A binder at this site on the Imm-5-like domain-containing protein has to satisfy two kinds of chemistry at once. The surface is mostly helical, with nonpolar residues that favor burial lying beside glutamates and arginines that need water or a polar partner.

Target sequence: MRLVIGRWHHGHPGVTGEEGSGTGVGNSWGSAVILPSVADPHLVTVRRGGTLSDADHHLLALWAAHCAEHVLGLFEAVRPEDRRPREAIEGGRAWARGELGMMTTRALGGHAMGAARDLTGAPRFAAYAAAQASCVAHVAAHDLGAAAYAIKAVRASVAPADAEAAGRAECRWQREQLPDEVRALVLVDQRQRNALCWNVFD

Starting nanobody (VHH): EVQLVESGGGLVQPGRSLTLSCAASGFTDDDNIMGWYRQAPGKQRELVAAIGFFFTLYADSVKGRFTISRDNAKNSIYLQMNSLRPEDTALYYCAAKTFFTGRIYWGQGTQVTVSS

The predicted pose of the binder on its target:
Amino acid sequence: MRLVIGRWHHGHPGVTGEEGSGTGVGNSWGSAVILPSVADPHLVTVRRGGTLSDADHHLLALWAAHCAEHVLGLFEAVRPEDRRPREAIEGGRAWARGELGMMTTRALGGHAMGAARDLTGAPRFAAYAAAQASCVAHVAAHDLGAAAYAIKAVRASVAPADAEAAGRAECRWQREQLPDEVRALVLVDQRQRNALCWNVFD
Amino acid sequence: EVQLVESGGGLVQPGRSLTLSCAASGFTDDDNIMGWYRQAPGKQRELVAAIGFFFTLYADSVKGRFTISRDNAKNSIYLQMNSLRPEDTALYYCAAKTFFTGRIYWGQGTQVTVSS
Repeated sequence: MRLVIGRWHHGHPGVTGEEGSGTGVGNSWGSAVILPSVADPHLVTVRRGGTLSDADHHLLALWAAHCAEHVLGLFEAVRPEDRRPREAIEGGRAWARGELGMMTTRALGGHAMGAARDLTGAPRFAAYAAAQASCVAHVAAHDLGAAAYAIKAVRASVAPADAEAAGRAECRWQREQLPDEVRALVLVDQRQRNALCWNVFD
Repeated sequence: EVQLVESGGGLVQPGRSLTLSCAASGFTDDDNIMGWYRQAPGKQRELVAAIGFFFTLYADSVKGRFTISRDNAKNSIYLQMNSLRPEDTALYYCAAKTFFTGRIYWGQGTQVTVSS
């Protein structure tokens, strides 16, 4: 966790993605890379002045958890006894079920980022996907952070010549897992935020 | 109950090959991550190779020399170790992590000694 935290207003962790600053991994990670400067009202809850229902917010969190869980093994193979990324994913699901508070869930995301501190490549991206998934509880727009980092983890886990095909296959798998209620929302959002997400949704 | 049984360790000369085997039983989840880890005296246990649903990973020190493989019908993994070096000397553990519970299981270990 070498990236500047807290640049997103009102106590959100700040984000500067490593790809937003170059080809390296792990030095630019954060919410500011994947969150647009102007919030999309479709990803802002009704309580906060947008159009996203609480039910759809929970579905986005569950989908993000599913995306992160799909690649969790890339982290756990390298750190088999570190449960922090797994706990962040479990926390996001617990929040969506009403069993865990939002602030506790967000803190688990911070712990998952800490688990990747000395890692690079696929295992680091897998832990970051887990962190993003838990942060959906706080800001729904982190859903694509989980999806994008999961795709980056898959791309980094194969030879460079295979990375594009592997990334596209993962993106297709993620889309197949979308709940019908939020499918159109996510597909539009992927097109709109693709550049912020390292173009992994092509 | 979950059991992991390693075999195939031994004493070999530098440059030779060994194959390690690990038979797993008692798992209810077919999407386990399985792998080989090693611990040399006085050192921390390190990843050697792992195999999951869509990936294989190797430690940099063994890439090109070691190959992990999985036989789902026998519920087993193997580590083909070629061009062995003295620094490969370690206790080699099979490990499995279940997808459903996230619990990790370790075998008892099999000793590999590479010496003239």

All structures and binding outcomes here were computed, and none was measured experimentally. Numbering runs sequentially along each chain, with no antibody scheme, and residues are the binder's unless marked as the target's.

In the starting model, F54, F55 and L57 of CDR2 gathered around target L74, while Y37, I104 and W106 met target P80. In CDR3, K97 formed a salt bridge with target E76. Each trial was compared with the working design, meaning the best one so far.

## Trial 1

Predicted affinity fell sharply with T56I, F100Y and T101G. Of the original residues, only T101 reached the target, grazing its R83 and R86. The variant could not be placed reliably, and such sparse contacts did not explain why.

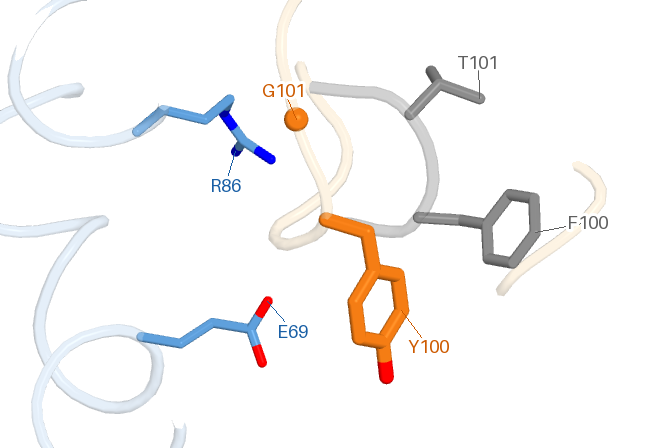
F100Y and T101G overlaid on the earlier pose, with old side chains gray, new ones orange, and target E69 and R86 blue. Throughout, dashed lines are the polar contacts of just the one model drawn; the text goes by what most predictions agree on, which may be fewer bonds.

## Trial 2

For F54R, F100Y and G102Y, the computed verdict was strongly unfavorable. F54 had rested against target V71, L74 and V154, and the G102 backbone had hydrogen-bonded to target R83. With both changed and no dependable pose, blame could not be assigned.

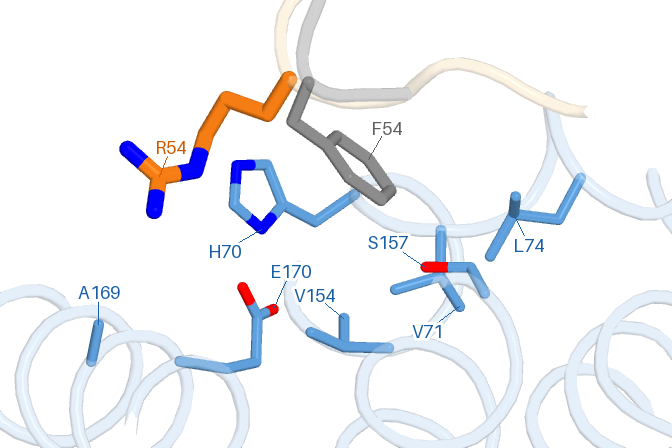
F54R among target H70, V71, L74 and V154.

## Trial 3

Combining F54R, T56I and G102Y was predicted to reduce affinity greatly. The same two contact residues were replaced, and again no convincing complex emerged.

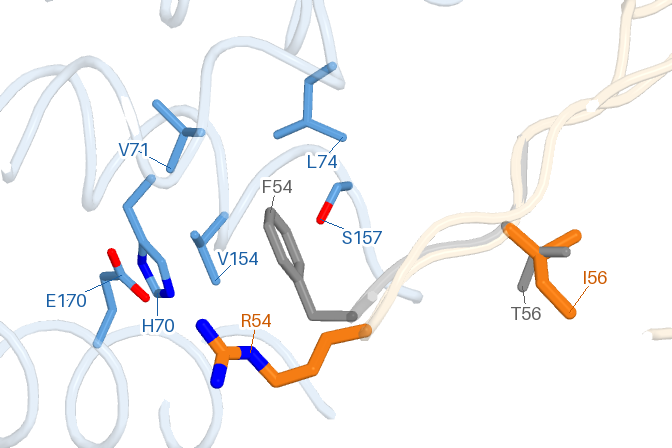
F54R and T56I overlaid on the earlier pose, with target H70, L74, V154 and S157.

## Trial 4

The D29F, T56I and G102Y variant was expected to bind far less tightly, and its placement was uncertain. Neither D29 in CDR1 nor T56 had made a steady contact, which cast suspicion on position 102.

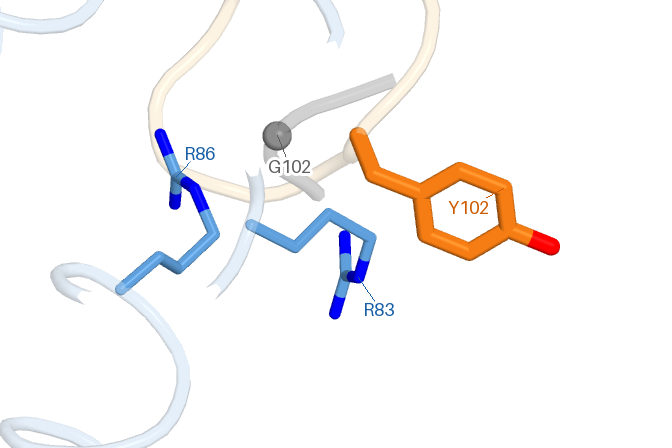
G102Y with target R83 and R86.

## Trial 5

Put simply, F54R with T101G made the modelled grip much weaker. The pair removed an aromatic ring from the target's nonpolar patch and a threonine from beside its arginines. No trustworthy pose showed which mattered.

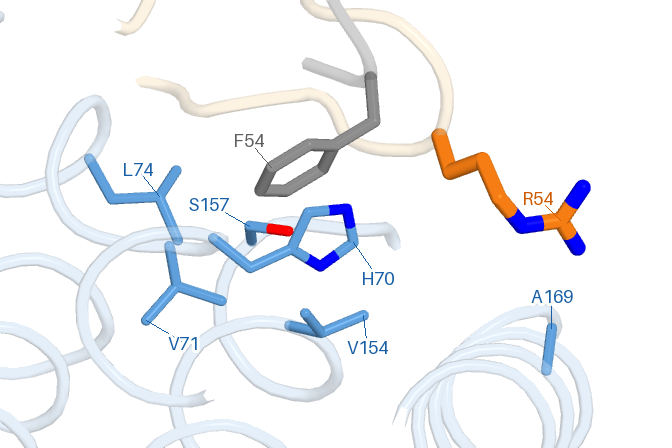
F54R beside target H70, V71, L74 and V154.

## Trial 6

With G102Y alone, predicted binding weakened drastically, and no reliable pose remained. Glycine adopts backbone angles that other residues resist, so in this version of CDR3, tyrosine may have disturbed the shape that allowed the hydrogen bond to target R83.

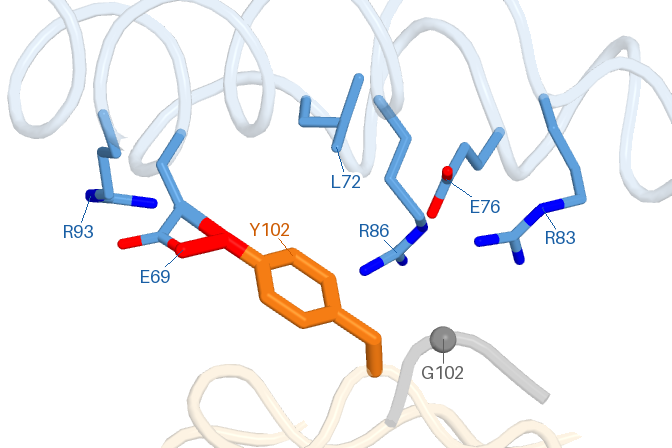
G102Y with target E69, E76, R83 and R86.

## Trial 7

Computed affinity dropped steeply after F54D, F99S and T101G. F54 had covered nonpolar surface, and F99 had leaned on target E69. Burying aspartate in a nonpolar patch is usually costly, but without a credible pose or a single mutant, that explanation stayed a guess.

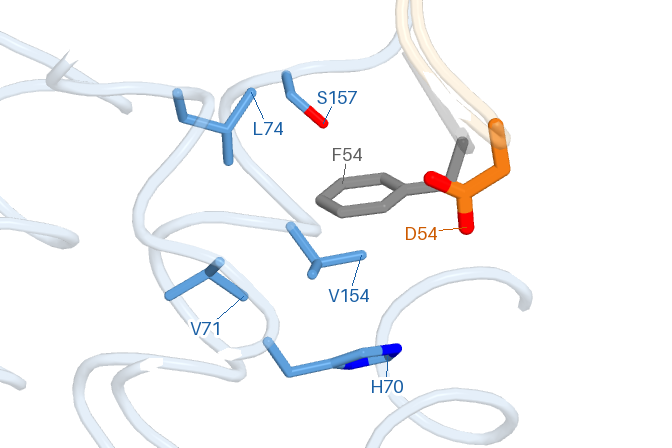
F54D overlaid on the earlier pose, near target V71, L74 and V154.

## Trial 8

For T56I alone, the predicted verdict was neutral. Neither threonine nor isoleucine held a steady contact from this CDR2 position. The starting nanobody remained the working design.

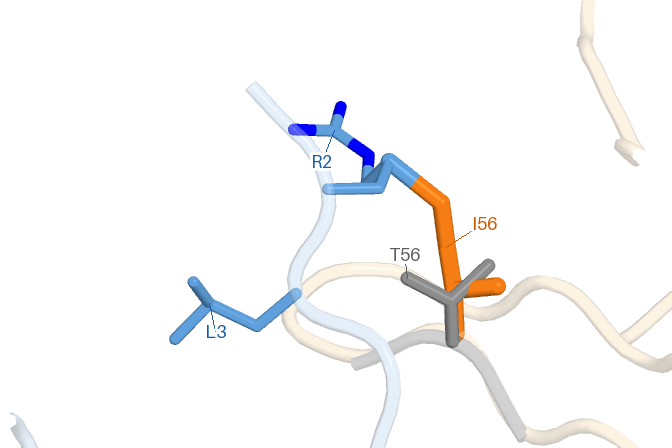
T56I with target R2 and L3.

## Trial 9

Together, F54R, T56I and F100Y enhanced predicted affinity and gave a new working design. R54 lay against target H70, giving up the phenylalanine's nonpolar contacts. I56 and Y100 brushed target S157 and R86, respectively, where their predecessors had made no steady contact.

Arginine can stack on a histidine ring while keeping its charge near water, which may have suited this spot. Earlier R54 variants had all carried T101G or G102Y, so those companions may have caused the losses. Still, no single mutation could be credited here.

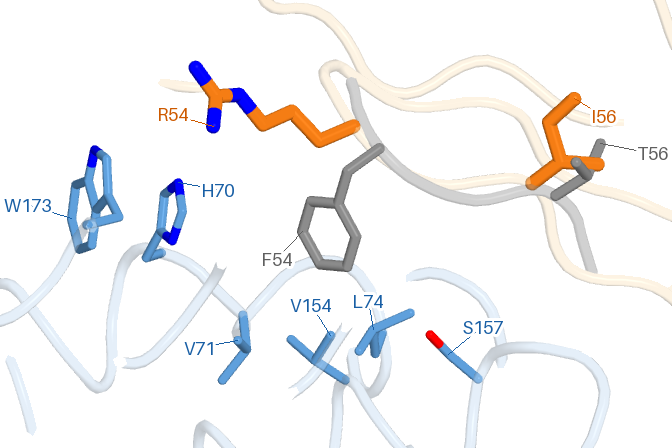
F54R and T56I with target H70, L74, V154 and S157.

## Trial 10

The F55S, F99H and Y100Q variant was predicted to bind much less tightly. F55 had covered target G73, L74 and A77, F99 had contacted target E69 and R86, and Y100 had grazed that same arginine. No secure pose was found, and the loss of ring packing at 55 was one plausible cause.

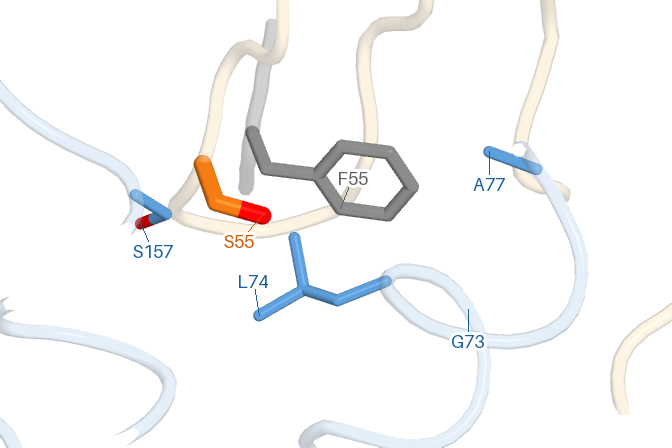
F55S with target G73, L74, A77 and S157.

## Trial 11

In short, F55S, T98R and F99K made the binder stick far less well in the prediction, again without a clear pose. Besides losing the F55 ring, it gained positive charges where T98 and F99 had touched target R86. Either lost packing or repulsion could have hurt.

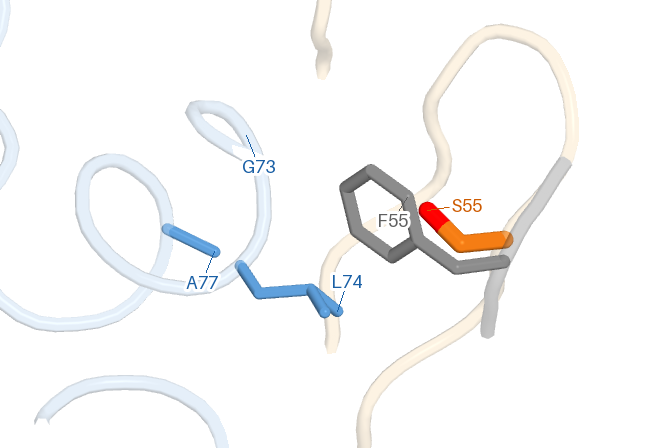
F55S beside target G73, L74 and A77.

## Trial 12

With F99S and I104V, modelled binding improved, and both were carried forward. S99 gave up packing against target E69 but kept the backbone hydrogen bond to target R86, suggesting that the ring was dispensable. V104 retained target P80 and added target E81, perhaps because a shorter side chain let that loop settle closer.

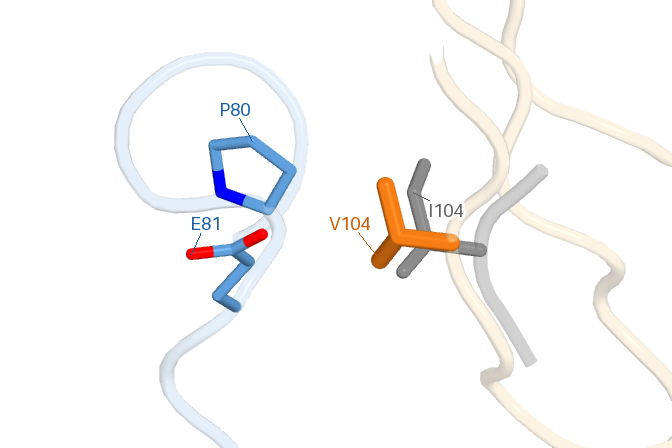
I104V with target P80 and E81.

## Trial 13

Predicted affinity rose with R103D, which joined the working design. R103 in CDR3 had made no steady contact, whereas D103 lightly touched target R83. Reversing the charge near the target's arginines probably helped, although D103 formed no salt bridge and K97 now sat near the like charge of target R83.

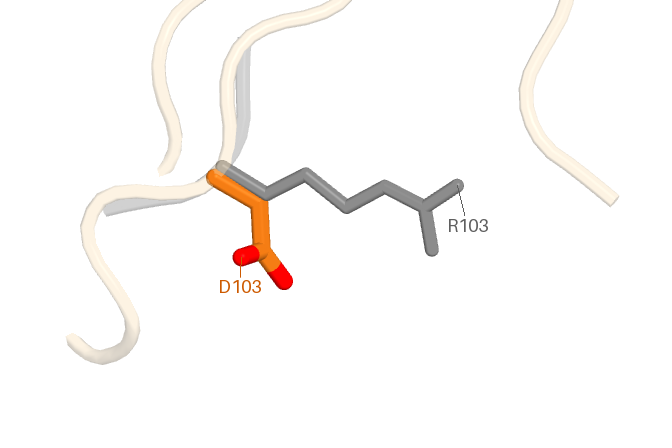
R103D, with no target residue close enough to draw.

## Trial 14

For G102Y on this newer background, the computed verdict was unfavorable. Tyrosine lay against target R83, R86, E87 and E90 and hydrogen-bonded to the last. However, the backbone bonds from positions 101 and 102 to target R83 disappeared, and K97 lost both its salt bridge to target E76 and its bond to the target P80 backbone. The gains apparently did not cover the losses.

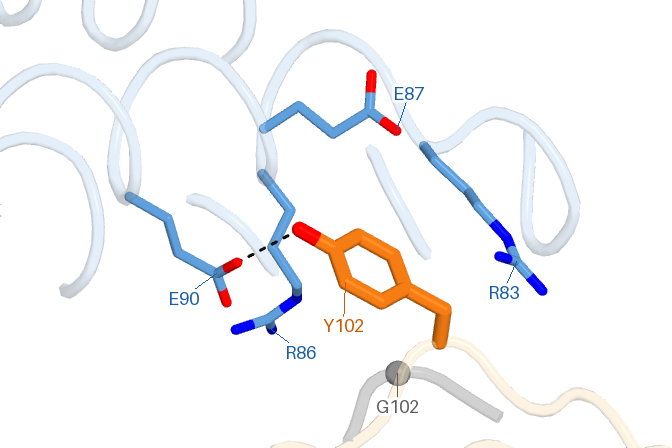
G102Y among target R83, R86, E87 and E90.

## Trial 15

Pairing D31G with G102Y reduced predicted affinity. Position 31 in CDR1 made no steady contact either way. Y102 reached target R83, R86 and E90, but both backbone bonds to target R83 vanished again. Since K97 kept its contacts this time, those backbone bonds looked like the shared cost.

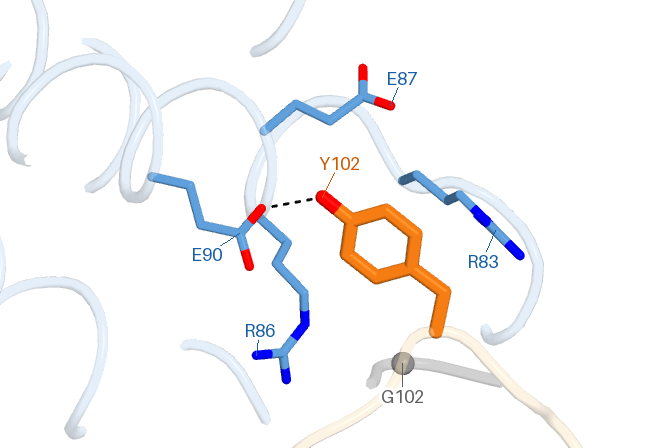
G102Y beside target R83, R86, E87 and E90.

## Trial 16

The F55Y and I56V variant was expected to bind far less tightly. Y55 still covered target G73 and L74 and added a hydrogen bond to that glycine's backbone, but both it and I33 lost target A77. V56 no longer brushed target S157. Accommodating the hydroxyl may have spoiled the nonpolar fit, though F55Y was not tested alone.

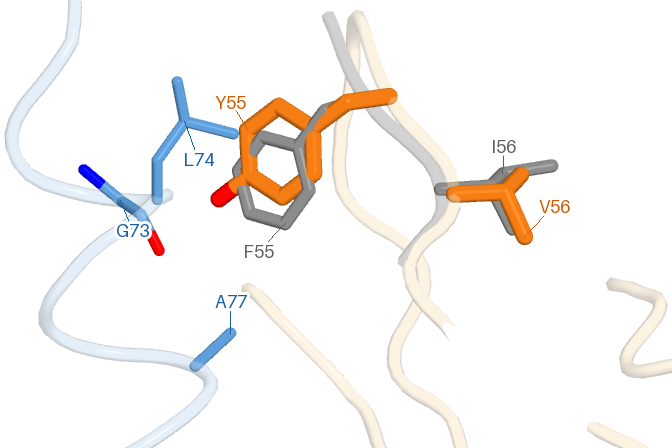
F55Y and I56V with target G73, L74 and A77.

## Trial 17

Put simply, F53D, T101G and G102Y tightened the predicted grip, and all three were kept. Position 53 in CDR2 made no steady contact before or after. Y102 again spread over target R83, R86, E87 and E90, hydrogen-bonding to the last. Both backbone bonds to target R83 were lost, but G101 now made one to target R86. K97 lost its bond to target P80 while escaping the nearby charge of target R83.

Glycine at 101 may have given the loop enough freedom to seat the tyrosine, although a contribution from F53D could not be excluded.

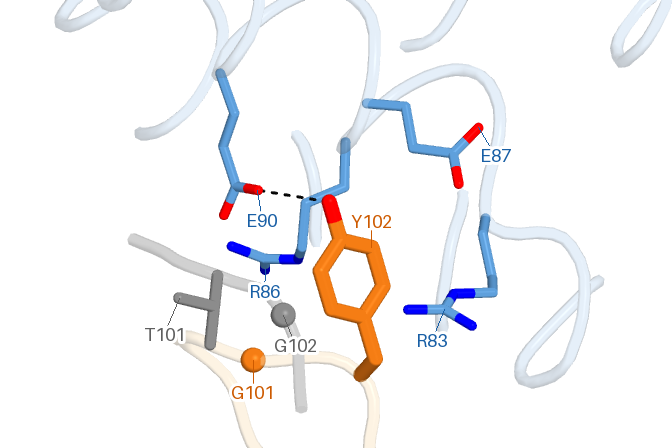
G102Y and T101G with target R83, R86, E87 and E90.

## What the predictions favored

Trial 17 gave the best design, predicted to bind far better than the start.

Final sequence: EVQLVESGGGLVQPGRSLTLSCAASGFTDDDNIMGWYRQAPGKQRELVAAIGDRFILYADSVKGRFTISRDNAKNSIYLQMNSLRPEDTALYYCAAKTSYGYDVYWGQGTQVTVSS

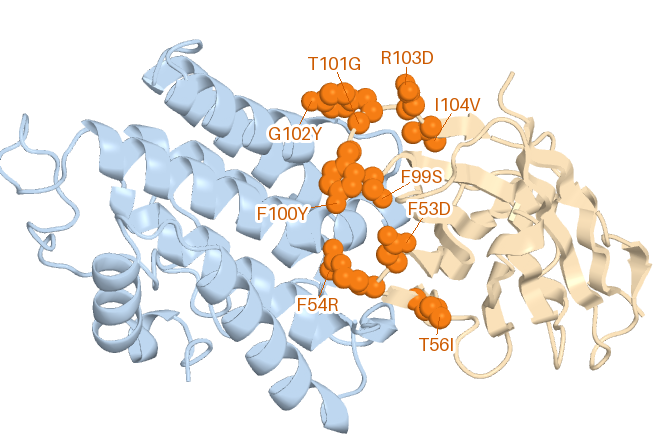
The final complex, with the target pale blue, the binder pale orange, and side chains changed from the start as orange spheres.

The predictions favored nonpolar cover over target G73, L74 and A77, supplied by I33, F55 and L57. Framework residues Y37, L47 and W106 continued the interface across target A77, V78, P80 and E81, and K97 paired with target E76. Of these binder residues, only F55 was mutated. Variants with serine or tyrosine there fared very poorly, though always alongside other mutations, so phenylalanine looked safest. Nearby, R54 packed against and hydrogen-bonded to target H70 in the final model.

In CDR3, the favored combination had small residues at 99 and 101 with backbone bonds to target R86, Y100 against target E69, and Y102 reaching target E90. An acid was preferred to arginine at 103, and a compact valine at 104 met target P80 and E81.

The predictions argued against extra positive charge near the target's arginines, and against giving up backbone bonds there without a replacement. Context mattered too: tyrosine at 102 appeared in an improved design only when G101 and D53 came with it.